# Mutating a nanobody against a Planctomycetota arginine repressor

Target, an arginine repressor from Planctomycetota (possibly a single domain): MRSRRIFCAYYSSMTPSSVKTARRDAIIELLQAEPVHNHAELAALLEARGHGVNQATLSRDLRDLGVVKGPDGYTLSGAGSPTPESSGQRLTLAVRQYLSSAVQAQNQVLLRTPPGGAQPLALALDGAGHADLLGTVAGDDTILLIAADGPGATGLLAWLEGLE

Starting binder, a 114-residue nanobody (VHH): QVQLVESGGGLVQAEGSLRLSCLVSGDIFDYYGIGWYRQAPGKQREFVARIYINGRIEYADSVRGRFTISKDNSKKTLYLQMGSLQPEDTAVYYCRLDYSTEYWGQGTQVTVSS

Here is the predicted structure of the unmutated complex.
């Protein structure tokens, strides 16, 4: 039952696993949105979003997420190559967080997000590597998915509906 | 690493039945659709049937009503039940994950004799 994270109704407030998940989502969003060059910079950005953590916790989060530091700062293309499972997991989180609606038009699927949600969702879509997805064009709250033909777009819509 | 292994092909007489299986490594069914394609000698690979992760099923017109696609997530296995087989169904059958076009199995040969 992917439809529920089954730390079910035992906790009416955020659990430790929910806090960890929210923090790791924030790291992903930050690294996808802007260049970040060191731990101090990332820690400051996280603290500003309410996710203050010590350096040991941050280092563990970055390792577990596969984040590496290169000449252009931190990237999510870390020590592990993307796999279908890891890419699917990242997209599932982004869909649940940002996808407001999806509708097919011919060989295209139009997605709506909250303001500011289109870029992180489009990045996760591109990284997921779906065979029918030729590319995305993202604004602030709108993403256009492009397939080669109508059946491809139908497949993309069915895919996203299955991840919600 | 994702692996796809087809099995269940063989020689069968026209109007016969055959069941193909595709074993998939990992829990990939949670994140991507999966389907069957086939390639007859001298022809391009063509779509046969697909299951999307939302449960929607599609069939090519040439097999609708004769073939049934299904999957068992606990066994990580995709199936194709083929009925009313005709010589034109002779082909190598492949399963394919909707993640990158490079994820094809090795295929299983189906030969329908008249």
């Amino acid at each position: 039952m992917r439809s529920r994270r089954i730390f079910c109704a035992y906790y009416s407030s955020m659990t430790p696993s929910s806090v960890k998940t929210a923090r790791r989502d924030a790291i992903i969003e930050l690294l996808q949105a802007e260049p970040v060059h060191n731990h101090a910079e990332l820690a400051a950005l996280l603290e500003a979003r309410g996710h203050g953590v010590n350096q040991a916790t941050l280092s563990r989060d970055l390792r577990d997420l596969g984040v590496v530091k290169g000449p252009d700062g931190y990237t999510l293309s870390g020590a592990g190559s993307p796999t279908p499972e890891s890419s699917g997991q990242r997209l599932t989180l982004a869909v649940r967080q940002y996808l407001s609606s999806a509708v097919q038009a011919q060989n295209q699927v139009l997605l709506r997000t909250p303001p500011g949600g289109a870029q992180p969702l489009a990045l996760a879509l591109d990284g997921a590597g779906h065979a029918d997805l030729l590319g995305t064009v993202a604004g602030d709250d709108t993403i256009l998915l492009i397939a080669a033909d109508g059946p491809g777009a139908t497949g993309l819509l069915a895919w996203l509906e299955g991840l919600e | 690493q994702v692996q796809l292994v087809e099995s269940g092909g063989g020689l069968v007489q026209a109007e016969g039945s055959l069941r193909l299986s595709c074993l998939v490594s990992g829990d990939i069914f949670d994140y991507y659709g999966i389907g069957w394609y086939r390639q007859a000698p001298g022809k391009q690979r063509e779509f046969v049937a697909r299951i999307y992760i939302n449960g929607r099923i599609e069939y090519a017109d040439s097999v609708r009503g004769r073939f049934t696609i299904s999957k068992d997530n606990s066994k990580k296995t995709l199936y194709l039940q083929m009925g009313s087989l005709q010589p034109e169904d002779t082909a190598v059958y492949y399963c394919r994950l909707d993640y990158s076009t490079e994820y094809w199995g090795q295929g299983t040969q189906v030969t329908v004799s008249s």

The site is mostly helical, taking in target Pro84, Glu85, Gly88 and Ala128 and a stretch from Pro151 to Leu163. It also includes a target loop, Gly129 to Asp132, whose backbone is available for hydrogen bonding. In the starting complex, the binder's CDR1 reaches from target Pro84 to Trp159, CDR2 lies along the helix carrying that tryptophan, and CDR3 runs beside the loop.

All structures and binding outcomes here are computed, not measured. Numbering is sequential along each chain and follows no antibody scheme. Every mutation is in the binder and is made on the template, meaning the best design so far.

## Round 1: p.Tyr103Gln

Binder Tyr103, in CDR3, only grazes target Pro84. Under p.Tyr103Gln, predicted affinity for the target goes up, and this variant becomes the template.

Gln103 makes no lasting contact, but other binder residues shift. Tyr32 trades a hydrogen bond to the backbone of target Pro84 for one to Gly129, and leaves target Gly88. Binder Thr101 settles against target Ala131, while binder Tyr99 loses target Ala128. Any benefit is probably indirect, through how the loops sit.

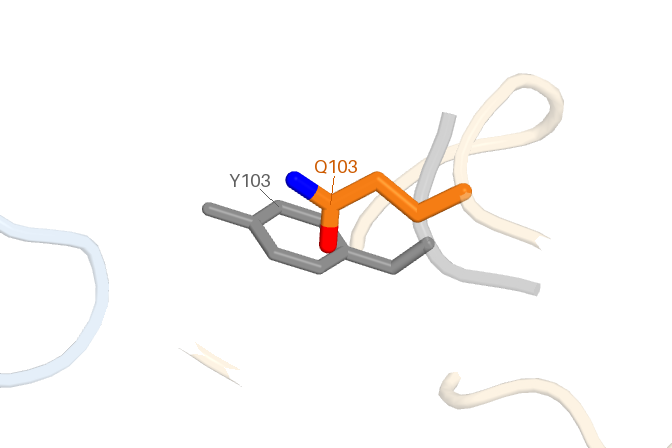
The p.Tyr103Gln site, with the old side chain in gray overlaid on the new in orange; target residues, blue in close-ups, are too distant to be drawn here. In every panel, a dashed line is a polar contact in that particular model; some don't hold up in repeat predictions, and the text doesn't count them.

## Round 2: p.Tyr99Leu

Binder Tyr99, also in CDR3, rests against target Pro84. The predicted binding outlook for p.Tyr99Leu is strongly negative, so the template stays.

The variant has no reliable binding pose, which leaves no new contacts to inspect. Aromatic rings often stack well against proline, and leucine may be unable to replace that flat surface despite being hydrophobic.

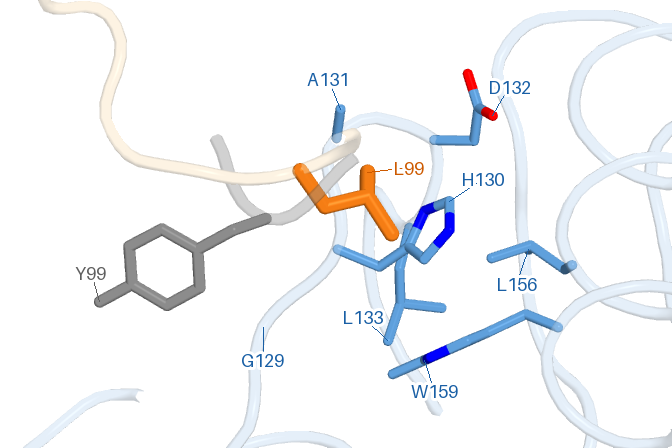
Mutation p.Tyr99Leu overlaid on the template pose, with target Gly129 to Leu133, Leu156 and Trp159.

## Round 3: p.Tyr32Val

In CDR1, binder Tyr32 hydrogen-bonds to the backbone of target Ala128 and Gly129 and leans on target Trp159. The prediction for p.Tyr32Val places it far below the template, and it is dropped.

No convincing complex emerges. Valine is short and has no hydroxyl, so it presumably cannot span the gap between the target's loop and helix as tyrosine does.

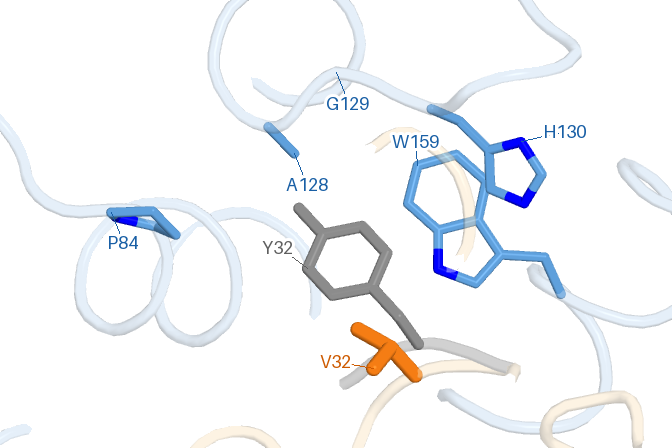
Mutation p.Tyr32Val overlaid on the template pose, with target Pro84, Ala128, Gly129, His130 and Trp159.

## Round 4: p.Ile28Asn/p.Tyr31Asp/p.Ile53Phe/p.Tyr99His

All three CDRs change. Binder Ile28 and Tyr99 both touch target Pro84. Binder Tyr31 lies against target Gly88 and Gln89 and has a backbone hydrogen bond to target Trp159, while binder Ile53 sits among target Trp159, Gly162 and Leu163. Under these four mutations, predicted affinity falls sharply, and none is kept.

The binder cannot be placed with confidence. Three positions become more polar and the fourth grows bulkier, so lost packing and crowding are both plausible, but no single mutation can be blamed.

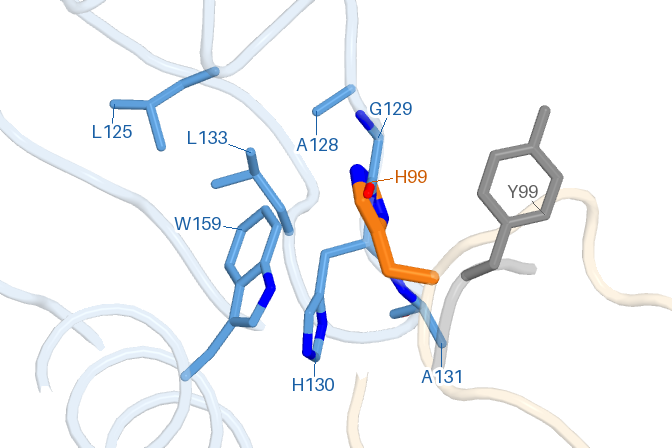
Mutation p.Tyr99His overlaid on the template pose, with target residues including Ala128 to Ala131 and Trp159.

## Round 5: p.Asp27Thr/p.Tyr32His/p.Arg96Leu/p.Tyr99His

In the template, binder Asp27 of CDR1 forms a salt bridge with target Lys20 and touches target Glu85, and binder Arg96 of CDR3 brushes target Ala131. Binder Tyr32 links target Ala128, Gly129 and Trp159, and binder Tyr99 meets target Pro84. The computed binding outlook for this set is strongly negative, and the template is unchanged.

There is no dependable pose. Histidine is aromatic but smaller and more polar than tyrosine, so it may fill neither role. Two charges also disappear, and these effects cannot be separated.

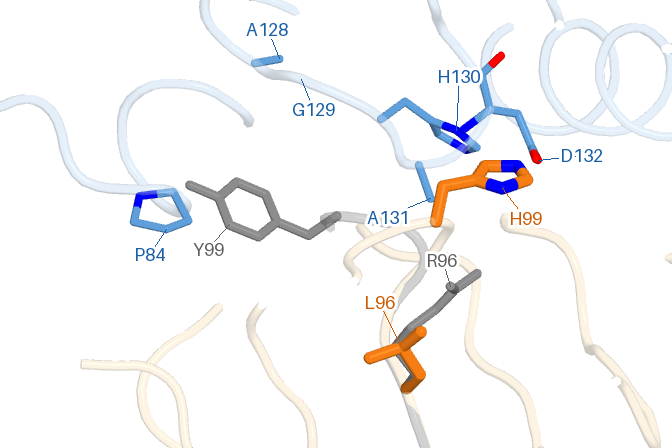
Mutations p.Tyr99His and p.Arg96Leu overlaid on the template pose, with target Pro84 and Ala128 to Asp132.

## Round 6: p.Tyr52Leu

Binder Tyr52, in CDR2, covers target Gly155 and Ala158. The prediction for p.Tyr52Leu puts it about level with the template, which keeps its tyrosine.

Leu52 covers the same two target residues. Glycine and alanine leave a fairly flat, nonpolar patch on the helix, which apparently needs neither a ring nor a hydroxyl from its partner.

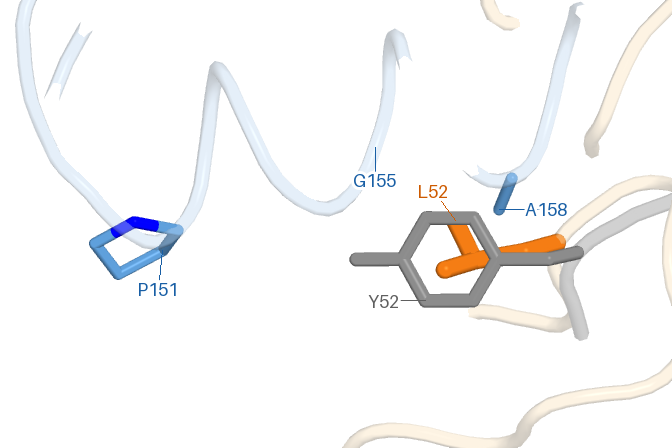
Mutation p.Tyr52Leu beside target Pro151, Gly155 and Ala158.

## Round 7: p.Tyr32Val/p.Asn54Asp/p.Tyr99Ile/p.Thr101Val

Binder Asn54, in CDR2, contacts target Ala158 and Glu161 and hydrogen-bonds to the latter. In CDR3, binder Tyr99 and Thr101 touch target Pro84 and Ala131 respectively, while binder Tyr32 ties target Ala128 and Gly129 to Trp159. Under this combination, modelled affinity drops steeply, and the template stands.

No pose can be trusted. The p.Tyr32Val mutation is very costly alone and could account for the result. Aspartate at binder position 54 might also repel target Glu161, though this round cannot show that.

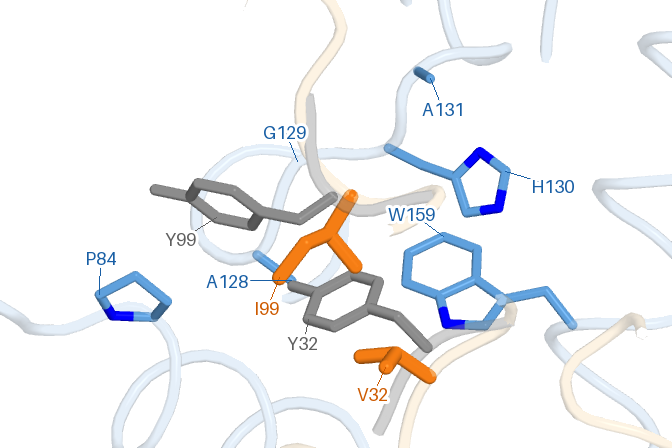
Mutations p.Tyr99Ile and p.Tyr32Val overlaid on the template pose, with target Pro84, Ala128 to Ala131 and Trp159.

## Round 8: p.Tyr31Asp/p.Tyr52Glu/p.Tyr99Arg/p.Ser100Arg

Binder Tyr31 contacts target Gly88, Gln89 and Trp159, and binder Tyr52 covers target Gly155 and Ala158. In CDR3, binder Tyr99 meets target Pro84, and binder Ser100 skims target Ala131. The predicted outlook for binding is strongly negative, so the set is discarded.

The model finds no clear placement. Four neutral side chains become charged, mostly opposite uncharged surface, and the cost of stripping water from them is a likely problem. Their individual shares are unknown.

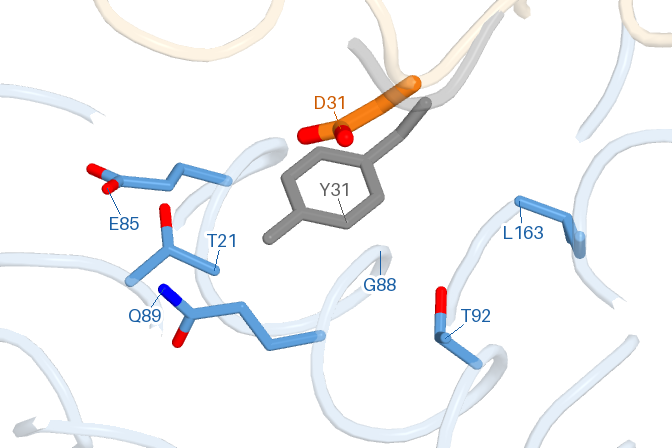
Mutation p.Tyr31Asp overlaid on the template pose, with target residues including Glu85, Gly88, Gln89 and Leu163.

## Round 9: p.Asp27Arg

Binder Asp27 pairs with target Lys20 and lies against target Glu85. Computation ranks p.Asp27Arg far below the template, and the aspartate stays.

The variant's pose is uncertain. Arginine would put a long, positive side chain near the target lysine, so repulsion or crowding may matter more than the lost salt bridge itself.

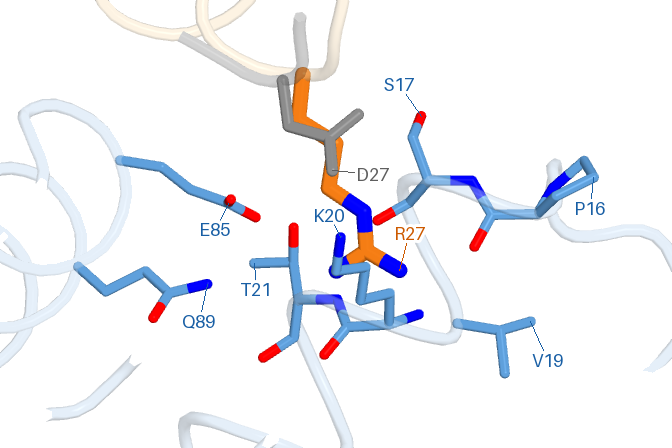
Mutation p.Asp27Arg overlaid on the template pose, with target residues including Lys20, Thr21, Glu85 and Gln89.

## Round 10: p.Tyr99Thr

The one steady partner of binder Tyr99 is target Pro84. Under p.Tyr99Thr, predicted affinity goes down, and the template is retained.

Thr99 no longer reaches the proline and makes only glancing contact with target His130 and Ala131. Binder Ser100 gains contact with target Gly129 and His130, while binder Thr101 loses target Ala131. CDR3 seems to accommodate the small residue without making up for the missing ring.

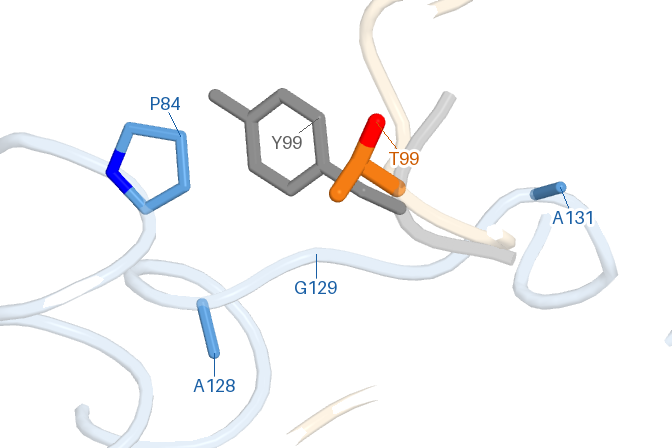
Mutation p.Tyr99Thr with target Pro84, Ala128, Gly129 and Ala131.

## Round 11: p.Ile53Leu

Binder Ile53, in CDR2, occupies the hydrophobic patch formed by target Trp159, Gly162 and Leu163. The predicted binding outlook for p.Ile53Leu is strongly positive. It joins p.Tyr103Gln in the template.

Leu53 touches the same three target residues, so the contacts alone do not explain the gain. Leucine branches one carbon farther from the backbone than isoleucine, which may let it fit more snugly over the glycine.

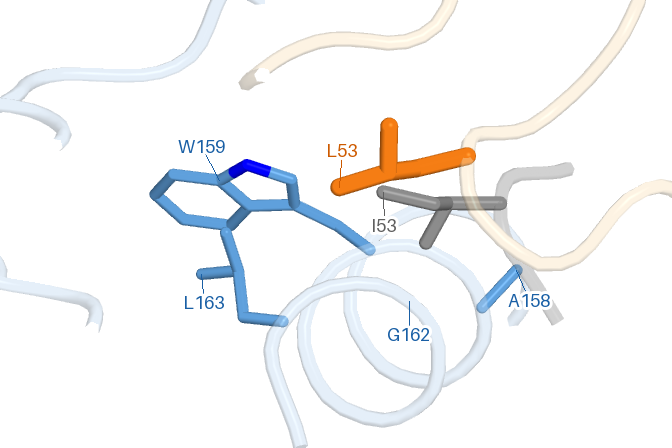
Mutation p.Ile53Leu with target Ala158, Trp159, Gly162 and Leu163.

## Round 12: p.Asp98Glu

Binder Asp98, in CDR3, sits against target His130 and shares a backbone-to-backbone hydrogen bond with target Ala131. The prediction for p.Asp98Glu places it far below the template, and it is not kept.

No well-defined complex is obtained. Since the charge is unchanged, length is the likelier cause: an extra methylene may not fit where the two backbones approach closely.

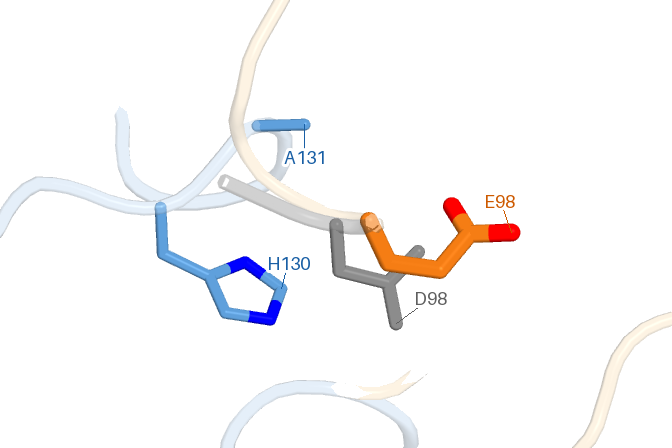
Mutation p.Asp98Glu overlaid on the template pose, with target His130 and Ala131.

## Round 13: p.Leu53Ala

Binder Leu53 nestles against target Trp159, Gly162 and Leu163. Under p.Leu53Ala, expected affinity falls a long way, so leucine remains.

Ala53 scarcely reaches target Gly162. CDR1 shifts too, with binder Ile28, Tyr31 and Tyr32 losing their packing against target Pro84, Glu85 and Trp159 respectively. Binder Asn54 now touches target Gly162, and binder Tyr32 gains a hydrogen bond to the backbone of target Pro84. Filling this patch appears to help seat the wider interface.

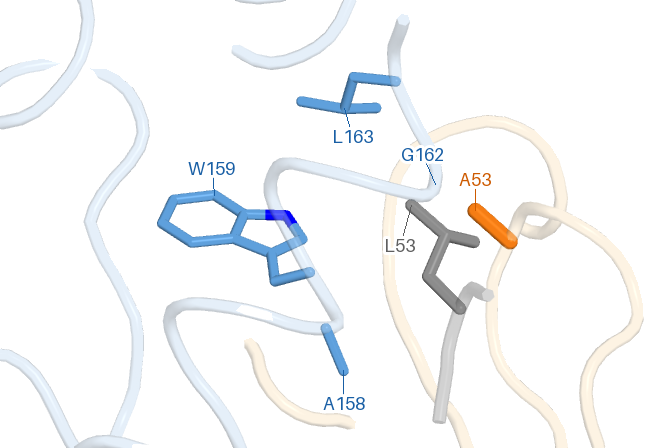
Mutation p.Leu53Ala with target Ala158, Trp159, Gly162 and Leu163.

## Round 14: p.Asn54Leu

Binder Asn54 lies against target Ala158 and Glu161, with a hydrogen bond to the glutamate. The computed outlook for p.Asn54Leu is strongly negative, and the template carries on.

The variant lacks a credible pose. Leucine is similar in size, but its side chain cannot hydrogen-bond, and it probably makes a poor neighbor for the target's charged glutamate.

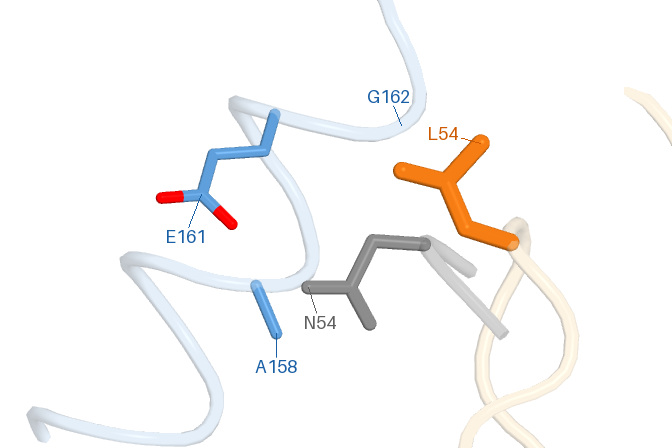
Mutation p.Asn54Leu with target Ala158, Glu161 and Gly162.

## Round 15: p.Tyr99Asp

Binder Tyr99 still rests on target Pro84 in the current template. Modelling puts p.Tyr99Asp far below that template, and the tyrosine is retained.

No reliable pose results. Aspartate removes the ring and brings a negative charge to a nonpolar contact. With leucine and threonine also losing ground here, the missing aromatic surface is the simplest shared explanation.

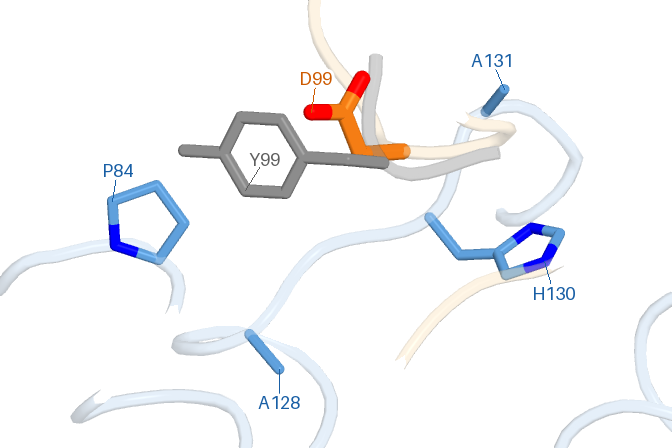
Mutation p.Tyr99Asp overlaid on the template pose, with target Pro84, Ala128, His130 and Ala131.

## Round 16: p.Gly26Leu/p.Asp27Asn/p.Tyr31Gln/p.Tyr52Leu

Three CDR1 residues meet target Glu85 in this template: binder Gly26 grazes it, Asp27 has a backbone hydrogen bond to it, and Tyr31 lies against it. Binder Tyr31 also contacts target Gly88, Gln89 and Trp159, and binder Tyr52 covers target Gly155 and Ala158. Under these mutations, predicted affinity goes up, and all four enter the template.

Binder Leu26 still only grazes target Glu85, while binder Asn27 rests against it. Binder Gln31 loses the tyrosine's packing but keeps the backbone hydrogen bond to target Trp159, and binder Leu52 retains only target Ala158. Elsewhere, binder Arg50 gains a hydrogen bond to the backbone of target Pro151, and binder Asp98 comes close to the like-charged target Asp132. Binder Val2 and Asn54 stop packing against target Pro84 and Glu161 respectively.

Removing a negative charge beside target Glu85 may help, as may the new hydrogen bond. The contact changes are mixed, however, and no one mutation can take the credit. Only p.Tyr52Leu has been tried alone, with a neutral prediction on an earlier template.

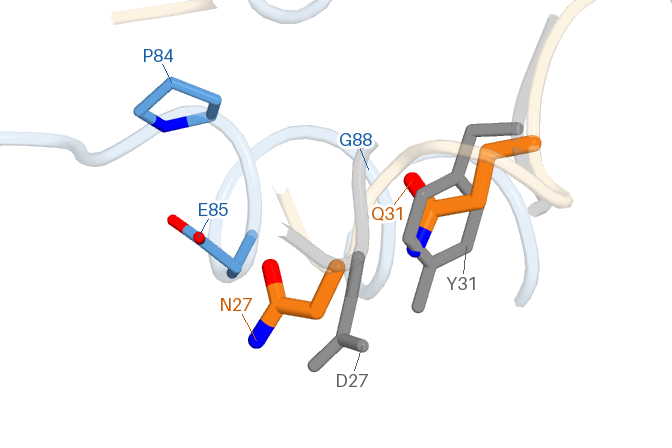
Mutations p.Tyr31Gln and p.Asp27Asn, with the old binder overlaid on the new pose beside target Pro84, Glu85 and Gly88.

## The overall best design and what the target wants

The best design is the one from round 16: QVQLVESGGGLVQAEGSLRLSCLVSLNIFDQYGIGWYRQAPGKQREFVARILLNGRIEYADSVRGRFTISKDNSKKTLYLQMGSLQPEDTAVYYCRLDYSTEQWGQGTQVTVSS

It carries p.Gly26Leu/p.Asp27Asn/p.Tyr31Gln/p.Tyr52Leu/p.Ile53Leu/p.Tyr103Gln. It is predicted to bind far better than the starting nanobody, and its interface is modelled with confidence.

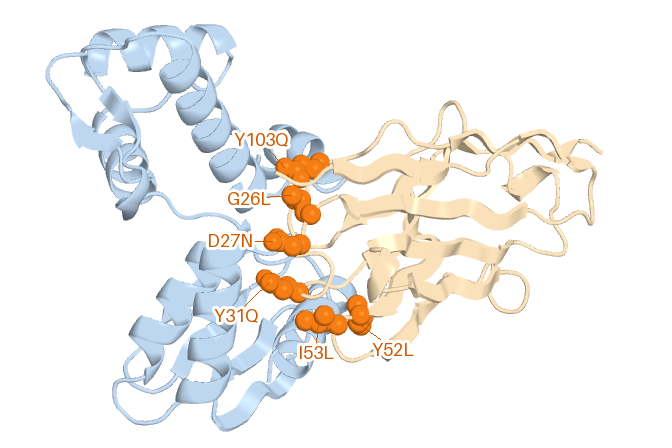
The whole final complex, with the target in pale blue, the binder in pale orange and the side chains that differ from the start as orange spheres.

Along the target helix, the predictions favor leucine at binder position 53 to fill the patch of target Trp159, Gly162 and Leu163, with Asn54 next to it as a polar partner for target Glu161. They also favor two binder tyrosines: Tyr32, which joins target Trp159 to the backbone of Ala128 and Gly129, and Tyr99, against target Pro84. At the target loop, the short binder Asp98 is preferred to glutamate beside target His130 and Ala131.

There is more freedom elsewhere in the binder. Position 52 accepts tyrosine or leucine, glutamine is favored over tyrosine at 103, and Leu26, Asn27 and Gln31 are supported only as part of a group. The predictions argue against replacing the binder's rings at 32 or 99, shrinking 53, making 54 hydrophobic, lengthening 98, putting arginine at 27, or adding several charges at once across the binding face.